# Substitutions in a nanobody designed against a bacterial HTH HARE-type domain protein

Target: MENQQEIILKTLEILLEIQLSSVKKALGKDVSKSNIIRRKSVKRKSMIEYCVQILTGEQGPLHVDKLVNILEERFGRVTDRDPLSSALAKKAKQGLLVRRVSPAMFEILS

Starting nanobody (VHH): QVQLVESGGGSVQPGESLRLSCQASGRIPRLDVMAWYRQAPGKQRELVARISYRGFAKYGDSAWGRFTISRDNTRNTVYLQMTSLNVEDTAVYYCNGLVESDVDSDYADEYWGRGTQVTVSS

Here is the predicted structure of the unmutated complex.
Amino acid sequence: MENQQEIILKTLEILLEIQLSSVKKALGKDVSKSNIIRRKSVKRKSMIEYCVQILTGEQGPLHVDKLVNILEERFGRVTDRDPLSSALAKKAKQGLLVRRVSPAMFEILS
Amino acid sequence: QVQLVESGGGSVQPGESLRLSCQASGRIPRLDVMAWYRQAPGKQRELVARISYRGFAKYGDSAWGRFTISRDNTRNTVYLQMTSLNVEDTAVYYCNGLVESDVDSDYADEYWGRGTQVTVSS
Repeated sequence: MENQQEIILKTLEILLEIQLSSVKKALGKDVSKSNIIRRKSVKRKSMIEYCVQILTGEQGPLHVDKLVNILEERFGRVTDRDPLSSALAKKAKQGLLVRRVSPAMFEILS
Repeated sequence: QVQLVESGGGSVQPGESLRLSCQASGRIPRLDVMAWYRQAPGKQRELVARISYRGFAKYGDSAWGRFTISRDNTRNTVYLQMTSLNVEDTAVYYCNGLVESDVDSDYADEYWGRGTQVTVSS
């Protein structure tokens, strides 16, 4: 019963999103006559991809605080220590992209 | 639900100064990067300056040494102090804001103002 209602609601949500996307496309930027349509999503490299780029160019590990500063100062990408450190540690635990050499210290996985 | 509203544009003579302001209104968490762009007639929109939430500024070639970008995070406002203006600075100046997503996301939310006209003529 809950599963059946959830399916119906998900189907309706998809249909409404398709209709909204079509209206937005037809109107260009004027999709919402209110403040909501002033937001536009843009695609670009993730901060993790930039960290991989930074670490690939290094001869050794960097502290996450240095990565936060380089991301913001050099690439204009703003994050905080805790979200970035947590994401890098997760990648390192999975054996992906980077290695954690000590607390808050990361290097490229070779 | 976010509006960027520019103010401070107008007409000035060469050599004079002008200060642009842009205030964000509506419900937004944090504008991680704010910027000024400009577009002169017949030209492409170009970056004038950008400033990160923590105050790291970068300047486009046309602004180097003459313009200063700053921001007041408590008022969600970015400023552009323009000095030594010349006729080539005549353009519509646009406020821009970016809100970062998660660190492993490949997108961000971008906001644009409607622009304010700056005219430099004798």

Residues are numbered sequentially along each chain, without an antibody numbering scheme. The structures and every rise or fall in binding were computed, and none was checked by experiment.

The site had a basic side and a largely acidic side. The nanobody's CDR3 ran along the target's Arg39–Lys43 strand and the following loop, pairing backbone to backbone, and reached the nonpolar Met47, Ile48 and Leu84. CDR2 met the target helix carrying Glu72 and Glu73, while CDR1 touched the target loop containing Val78 and Asp80.

Each variant was built on the incumbent, the best design up to that point, and compared with it. All substitutions were in the nanobody.

## 1. D104E, D106P and A108V

Computed binding went up with these CDR3 substitutions. Asp104 had only grazed the target, whereas the longer Glu104 reached a salt bridge with target Lys91. Pro106 gave up aspartate's salt bridge to target Lys43 but kept the backbone hydrogen bond to Arg44, and Val108 kept its own to target Val42.

Proline may stiffen the loop, and valine suits an extended backbone, though the individual contributions were not separated. All three entered the incumbent.

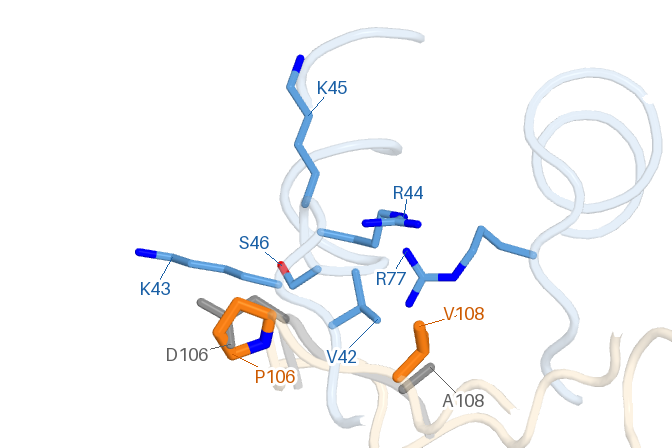
D106P and A108V near target Val42, Lys43 and Arg44, with the old nanobody overlaid on the new pose, old side chains gray, new ones orange and target residues blue. The close-ups each come from a single predicted structure, whose polar contacts are dashed; a bond that most other predictions lack is treated as absent in the text.

## 2. D32S, L98E and D109I

Computed binding held about level. In CDR1, Ser32 rested on target Val78 as aspartate had. In CDR3, Glu98 gained a salt bridge to target Arg44, while Ile109 traded polar bonds with target Arg39 and Ser41 for packing against them. Gains and losses may have cancelled, and the incumbent stayed.

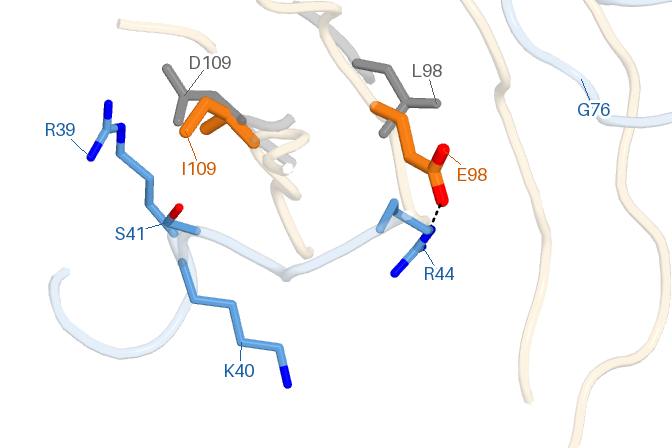
D109I and L98E beside target Arg39, Ser41 and Arg44.

## 3. S52E, E104D and V108D

This set sent computed binding sharply down, leaving no reliable pose. Ser52 in CDR2 had hydrogen-bonded to target Glu72, so glutamate there would plausibly be repelled. The CDR3 substitutions shortened the partner of target Lys91 and put a charge in the segment paired with target Val42. None was kept.

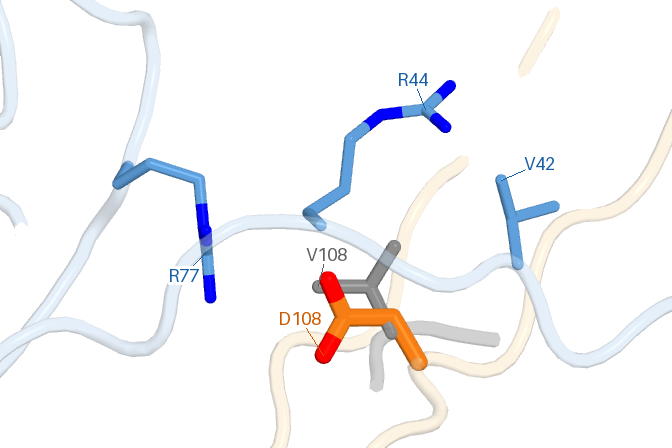
V108D overlaid on the incumbent's pose, near target Val42, Arg44 and Arg77.

## 4. R54E and Y111Q

Computed binding fell steeply, and the complex could not be modelled with confidence. Arg54 in CDR2 had formed salt bridges with target Glu72 and Asp80, so reversing its charge probably turned attraction into repulsion. In CDR3, Gln111 also removed a ring that had lain against target Arg38 and Arg39.

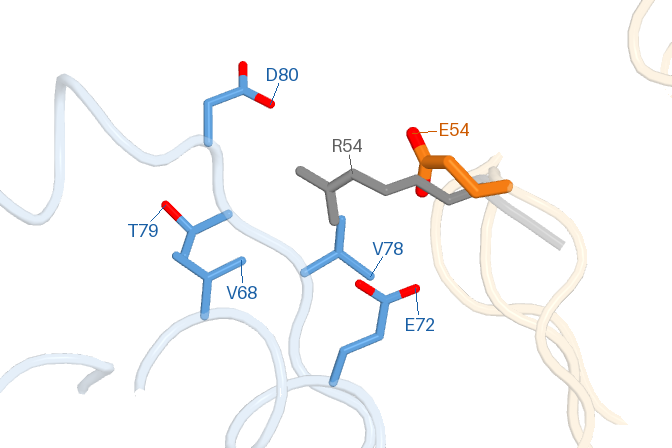
R54E overlaid on the incumbent's pose, near target Glu72 and Asp80.

## 5. E100W and P106V

A large drop in computed binding followed these CDR3 substitutions, with no dependable pose. Glu100 had made a salt bridge to target Arg77 and a hydrogen bond to the Val78 backbone, and bulky, uncharged tryptophan is a poor replacement for that carboxylate. Val106 also removed proline's constraint beside target Arg44.

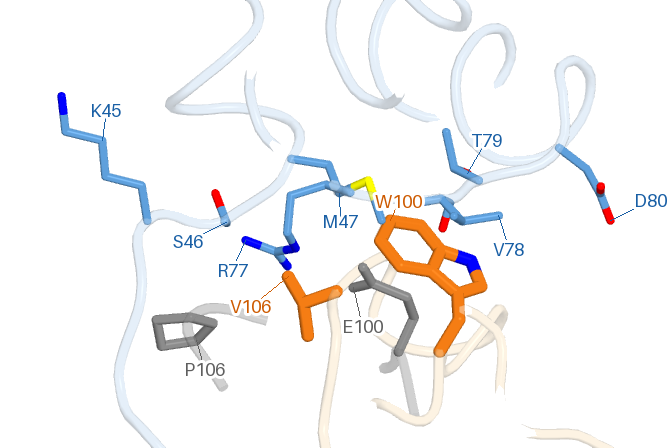
E100W and P106V overlaid on the incumbent's pose, near target Ser46, Met47 and Arg77.

## 6. D32S, E100D and D109I

Computed binding went up. The pose shifted, and the shorter Asp100 in CDR3 retained the bonds to target Arg77 and the Val78 backbone. Ser32 still touched target Val78, and Ile109 packed on target Arg39 in place of a salt bridge. In CDR1, Arg30 paired with target Asp80 and Val33 settled against target Gly76.

Variant 2 shared D32S and D109I without a gain, which suggests that E100D helped or that L98E had offset a benefit. This became the incumbent.

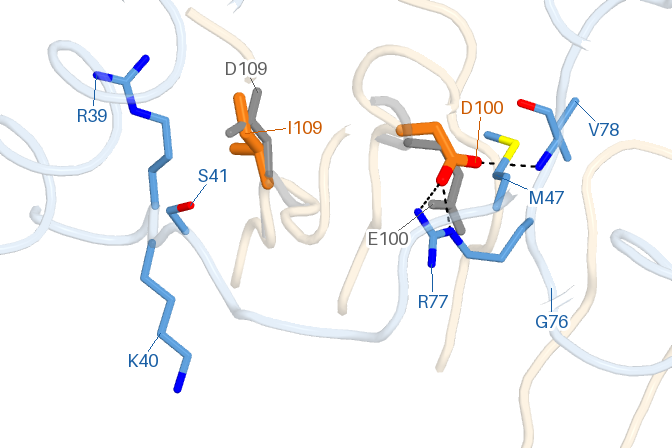
E100D and D109I near target Arg39, Arg77 and Val78, with the old nanobody overlaid on the new pose.

## 7. R54Q, D100F and S105Y

Computed binding dropped heavily, and no trustworthy pose emerged. Gln54 removed CDR2's charge partner for target Glu72, and Phe100 removed CDR3's for target Arg77. Tyr105 added bulk where serine had lightly brushed several target residues. Any of these could have been responsible.

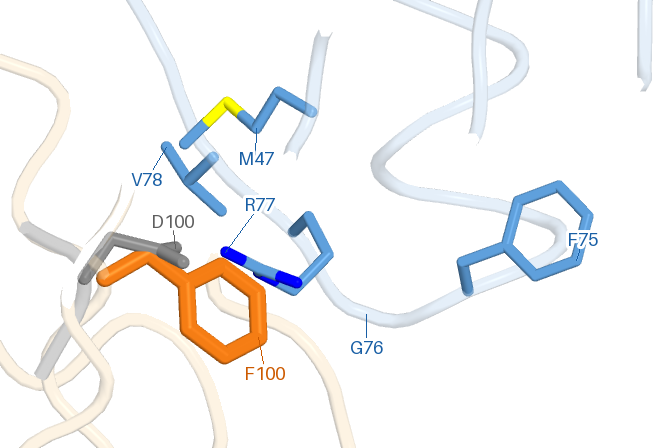
D100F overlaid on the incumbent's pose, near target Met47, Arg77 and Val78.

## 8. F56A and Y111K

The pair took computed binding far down, with the pose left uncertain. Phe56 in CDR2 had covered target Glu72 and Glu73, a surface too broad for alanine. In CDR3, Lys111 placed a positive charge where tyrosine had rested on target Arg39, which was probably unfavorable too.

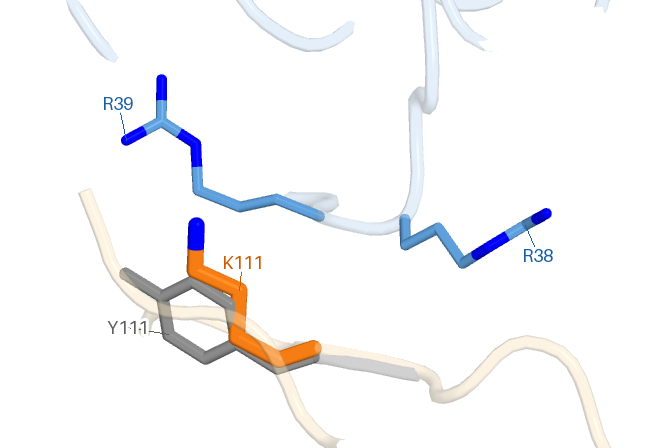
Y111K overlaid on the incumbent's pose, near target Arg38 and Arg39.

## 9. S32V, Y53R and V103F

Computed binding went down a long way, and the model gave no convincing arrangement. Val103 in CDR3 had nestled among target Met47, Ile48, Thr79, Pro83 and Leu84, where phenylalanine may not fit. The other substitutions altered CDR1's contact with target Val78 and a CDR2 residue whose backbone bonded to target Glu72, so crowding was only one candidate.

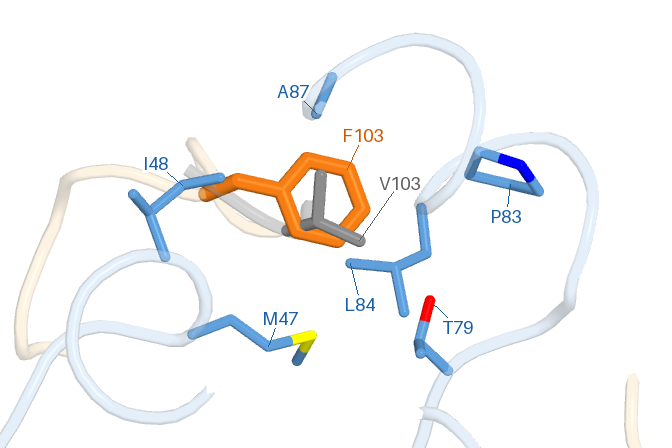
V103F among target Met47, Ile48, Pro83 and Leu84.

## 10. R54K, K58H and D100R

Here computed binding declined sharply, without a credible pose. Arg100 set a positive charge against target Arg77, the likeliest problem. In CDR2, Lys54 kept the charge but lacked the branched head with which arginine had engaged target Asn69 and Glu72. His58 replaced a lysine that had reached the backbone of target Arg74.

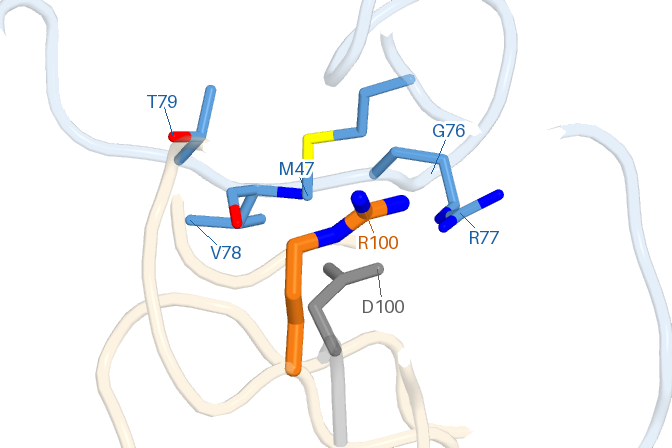
D100R overlaid on the incumbent's pose, near target Met47 and Arg77.

## 11. V33F, R54Y and S105N

The result was a steep fall in computed binding and an unresolved pose. Phe33 enlarged a CDR1 residue already touching target Gly76, and Tyr54 could not supply the salt bridge to target Glu72. Position 105 had made only light contact, so its part was harder to judge.

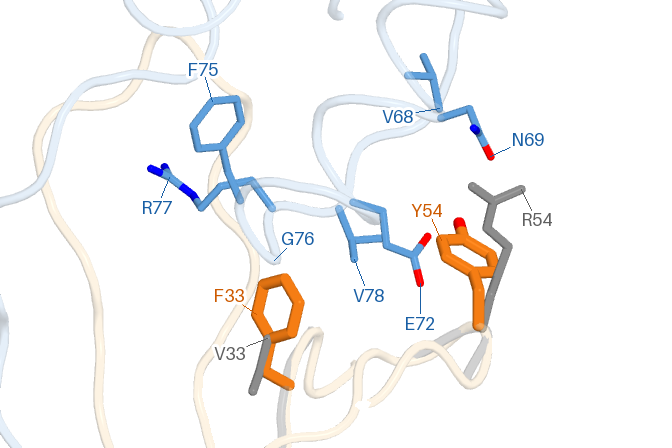
R54Y and V33F overlaid on the incumbent's pose, near target Asn69, Glu72 and Gly76.

## 12. R50T and F56K

Computed binding went far down with these CDR2 substitutions. Neither new residue held a lasting contact, and nanobody Lys58 lost its bond to the target Arg74 backbone. Lysine might seem a natural match for target Glu72 and Glu73, but it did not replace the ring's packing there. Arg50 had only skimmed the target.

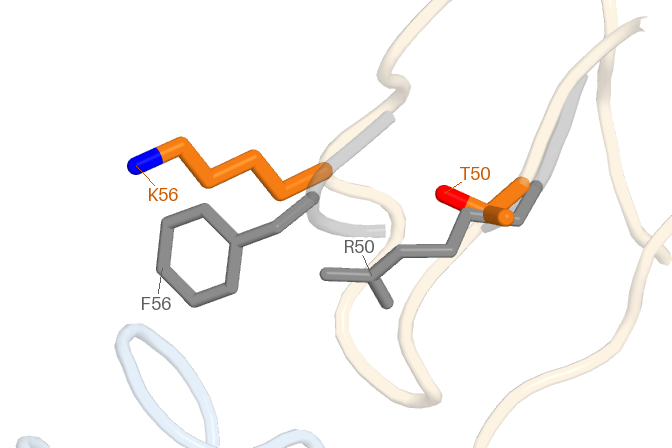
F56K and R50T, with the old nanobody overlaid on the new pose and no target residue near enough to draw.

## 13. R50Y, F56H and V108Y

Computed binding suffered a large decrease. In CDR2, Tyr50 found no stable partner, and the smaller His56 packed on target Glu73 but no longer on Glu72. In CDR3, Tyr108 kept the backbone pairing with target Val42 but lost valine's contact with Arg77. Nanobody Asp100 also lost its bond to the target Val78 backbone, suggesting that the disturbance spread.

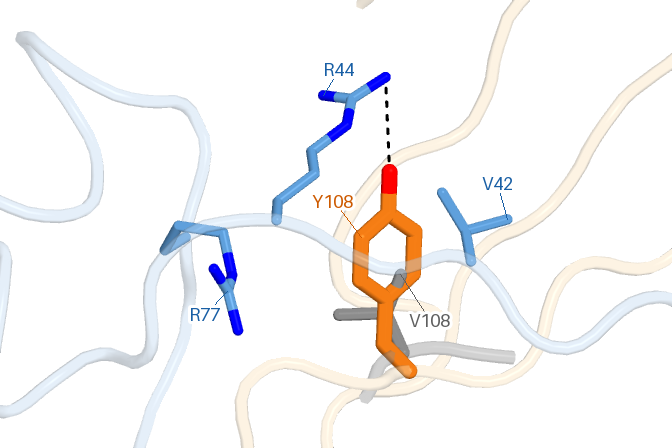
V108Y beside target Val42, Arg44 and Arg77.

## 14. R30Q, R54L and F56R

These drove computed binding down substantially. Gln30 in CDR1 lost arginine's contacts with target Val78 and Asp80. The pose shifted, with nanobody Leu54 and Ser52 moving from target Glu72 to Asp80. Arg56 did form a salt bridge with target Glu72, but this apparently could not replace the original CDR2 network.

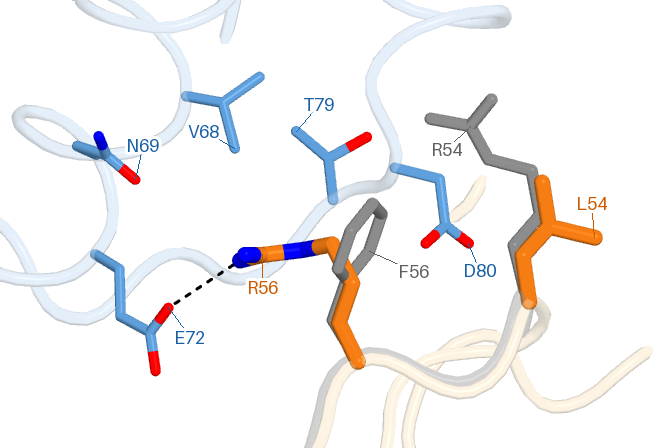
F56R and R54L near target Glu72 and Asp80, with the old nanobody overlaid on the new pose.

## 15. S32D, D102G and E104D

Computed binding went down. Asp32 still packed on target Val78, Asp104 still reached target Lys91, and position 102 in CDR3 had no persistent contact before or after. These local contacts did not explain the decline. Glycine may have loosened the loop, and nanobody Tyr53 and Arg54 lost their backbone hydrogen bonds with target Glu72. The incumbent stayed.

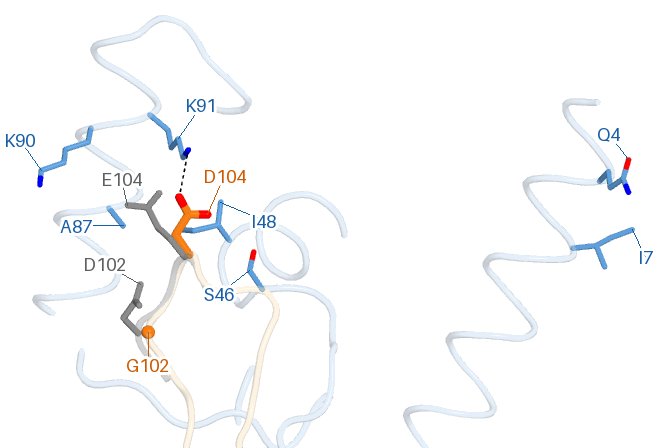
E104D and D102G near target Ile7, Ile48 and Lys91.

## 16. F56Y and S101L

With this pair, computed binding rose. Tyr56 preserved the ring's packing on target Glu72 and Glu73 and added a hydrogen bond to Asn69, as its extra hydroxyl allows. Leu101 in CDR3 only brushed target Thr11 and Met47, while nanobody Ile109 gained contact with target Ile14.

The new hydrogen bond was the most visible explanation, but neither substitution was tested alone. Both joined the incumbent.

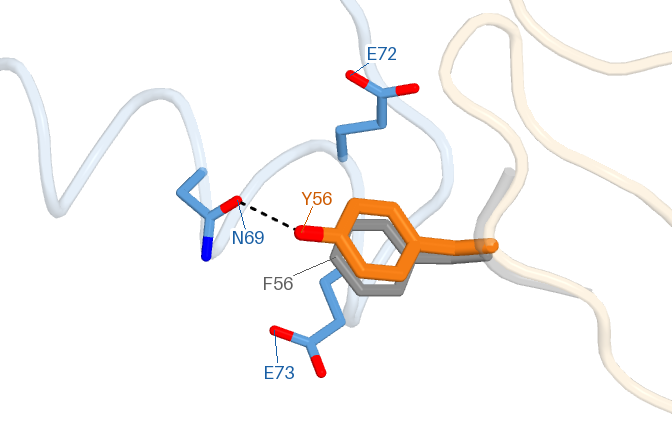
F56Y beside target Asn69, Glu72 and Glu73.

## 17. V33T, S52P and Y53H

Computed binding fell markedly. Thr33 in CDR1 gained a hydrogen bond to the target Gly76 backbone, but Pro52 and His53 in CDR2 lost their predecessors' bonds to target Glu72. Nanobody Tyr56 also came away from target Asn69, Glu72 and Glu73. Proline lacks serine's hydroxyl and may have reshaped the loop.

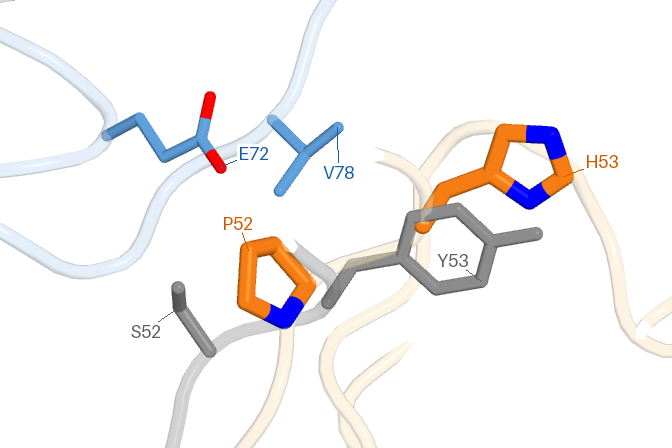
Y53H and S52P near target Glu72 and Val78.

## 18. Y56F, D100E and E104D

Returning these positions to their starting residues brought computed binding down. Phe56 lost the hydrogen bond to target Asn69, and Asp104 no longer reached target Lys91. Glu100 kept the bonds that aspartate had made, so the other two substitutions offered the clearer explanation. The incumbent was retained.

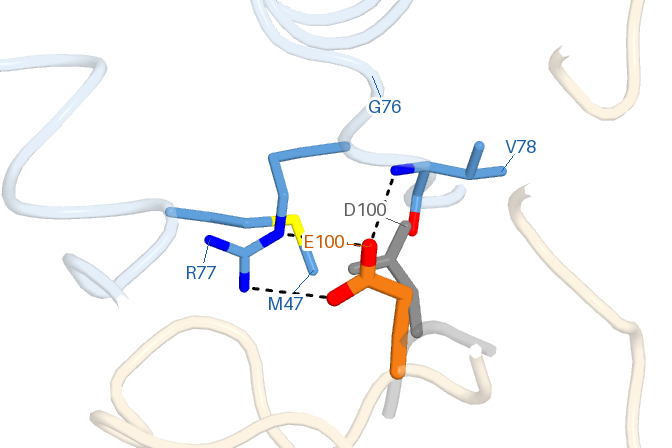
D100E beside target Met47, Arg77 and Val78.

## 19. Y56T, Y107F and V108Q

Computed binding decreased. In CDR3, Phe107 added packing on target Leu15, and Gln108 added hydrogen bonds to target Arg44 and the Gly76 backbone. In CDR2, however, Thr56 kept only a faint touch on target Glu73, and Lys58 lost its bond to the target Arg74 backbone. The CDR2 losses probably outweighed the new contacts, and nothing was carried forward.

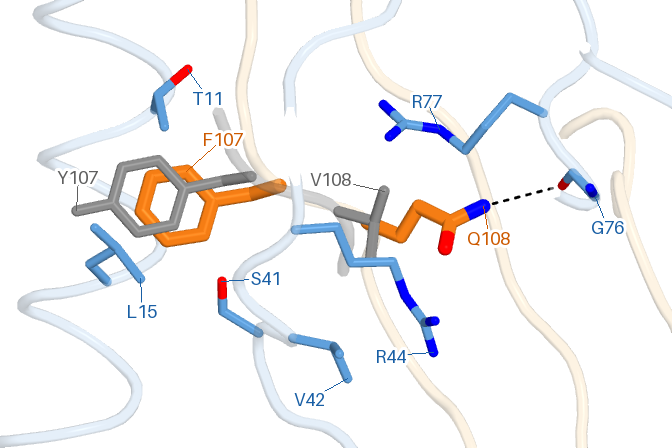
V108Q and Y107F near target Leu15, Arg44 and Gly76.

## The resulting design and what the target favors

Variant 16 was the best overall, with a confidently modelled interface and computed binding far above that of the starting nanobody. It carried D32S, F56Y, E100D, S101L, D104E, D106P, A108V and D109I.

Final nanobody: QVQLVESGGGSVQPGESLRLSCQASGRIPRLSVMAWYRQAPGKQRELVARISYRGYAKYGDSAWGRFTISRDNTRNTVYLQMTSLNVEDTAVYYCNGLVDLDVESPYVIEYWGRGTQVTVSS

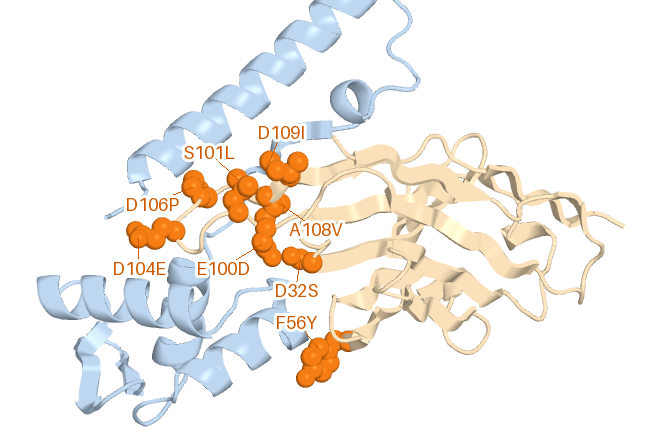
The whole final complex, with the target pale blue, the nanobody pale orange and side chains that differ from the start as orange spheres.

Substitutions were always made in groups, so preferences at single positions are inferences. On the acidic side, the predictions favor Ser52 and Arg54 against target Glu72, with a six-membered aromatic ring at nanobody position 56, preferably tyrosine to reach target Asn69. Nanobody Arg30 supplied the partner for target Asp80, and Lys58 held the target Arg74 backbone.

In CDR3, they favor an acid at 100 for target Arg77, compact nonpolar Val103 against target Met47, Ile48 and Leu84, and Glu104 for target Lys91. Nanobody Pro106, Val108 and Glu110 paired with the target backbone from Lys40 to Arg44, while Ile109 and Tyr111 packed on target Arg39.

The predictions argue against replacing the nanobody's Arg54, putting glutamate or proline at 52, placing a bulky or positive residue at 100, enlarging Val103, or removing the rings at 56 and 111. Extra salt bridges and hydrogen bonds did not raise computed binding when they came at the expense of CDR2's fit around target Glu72.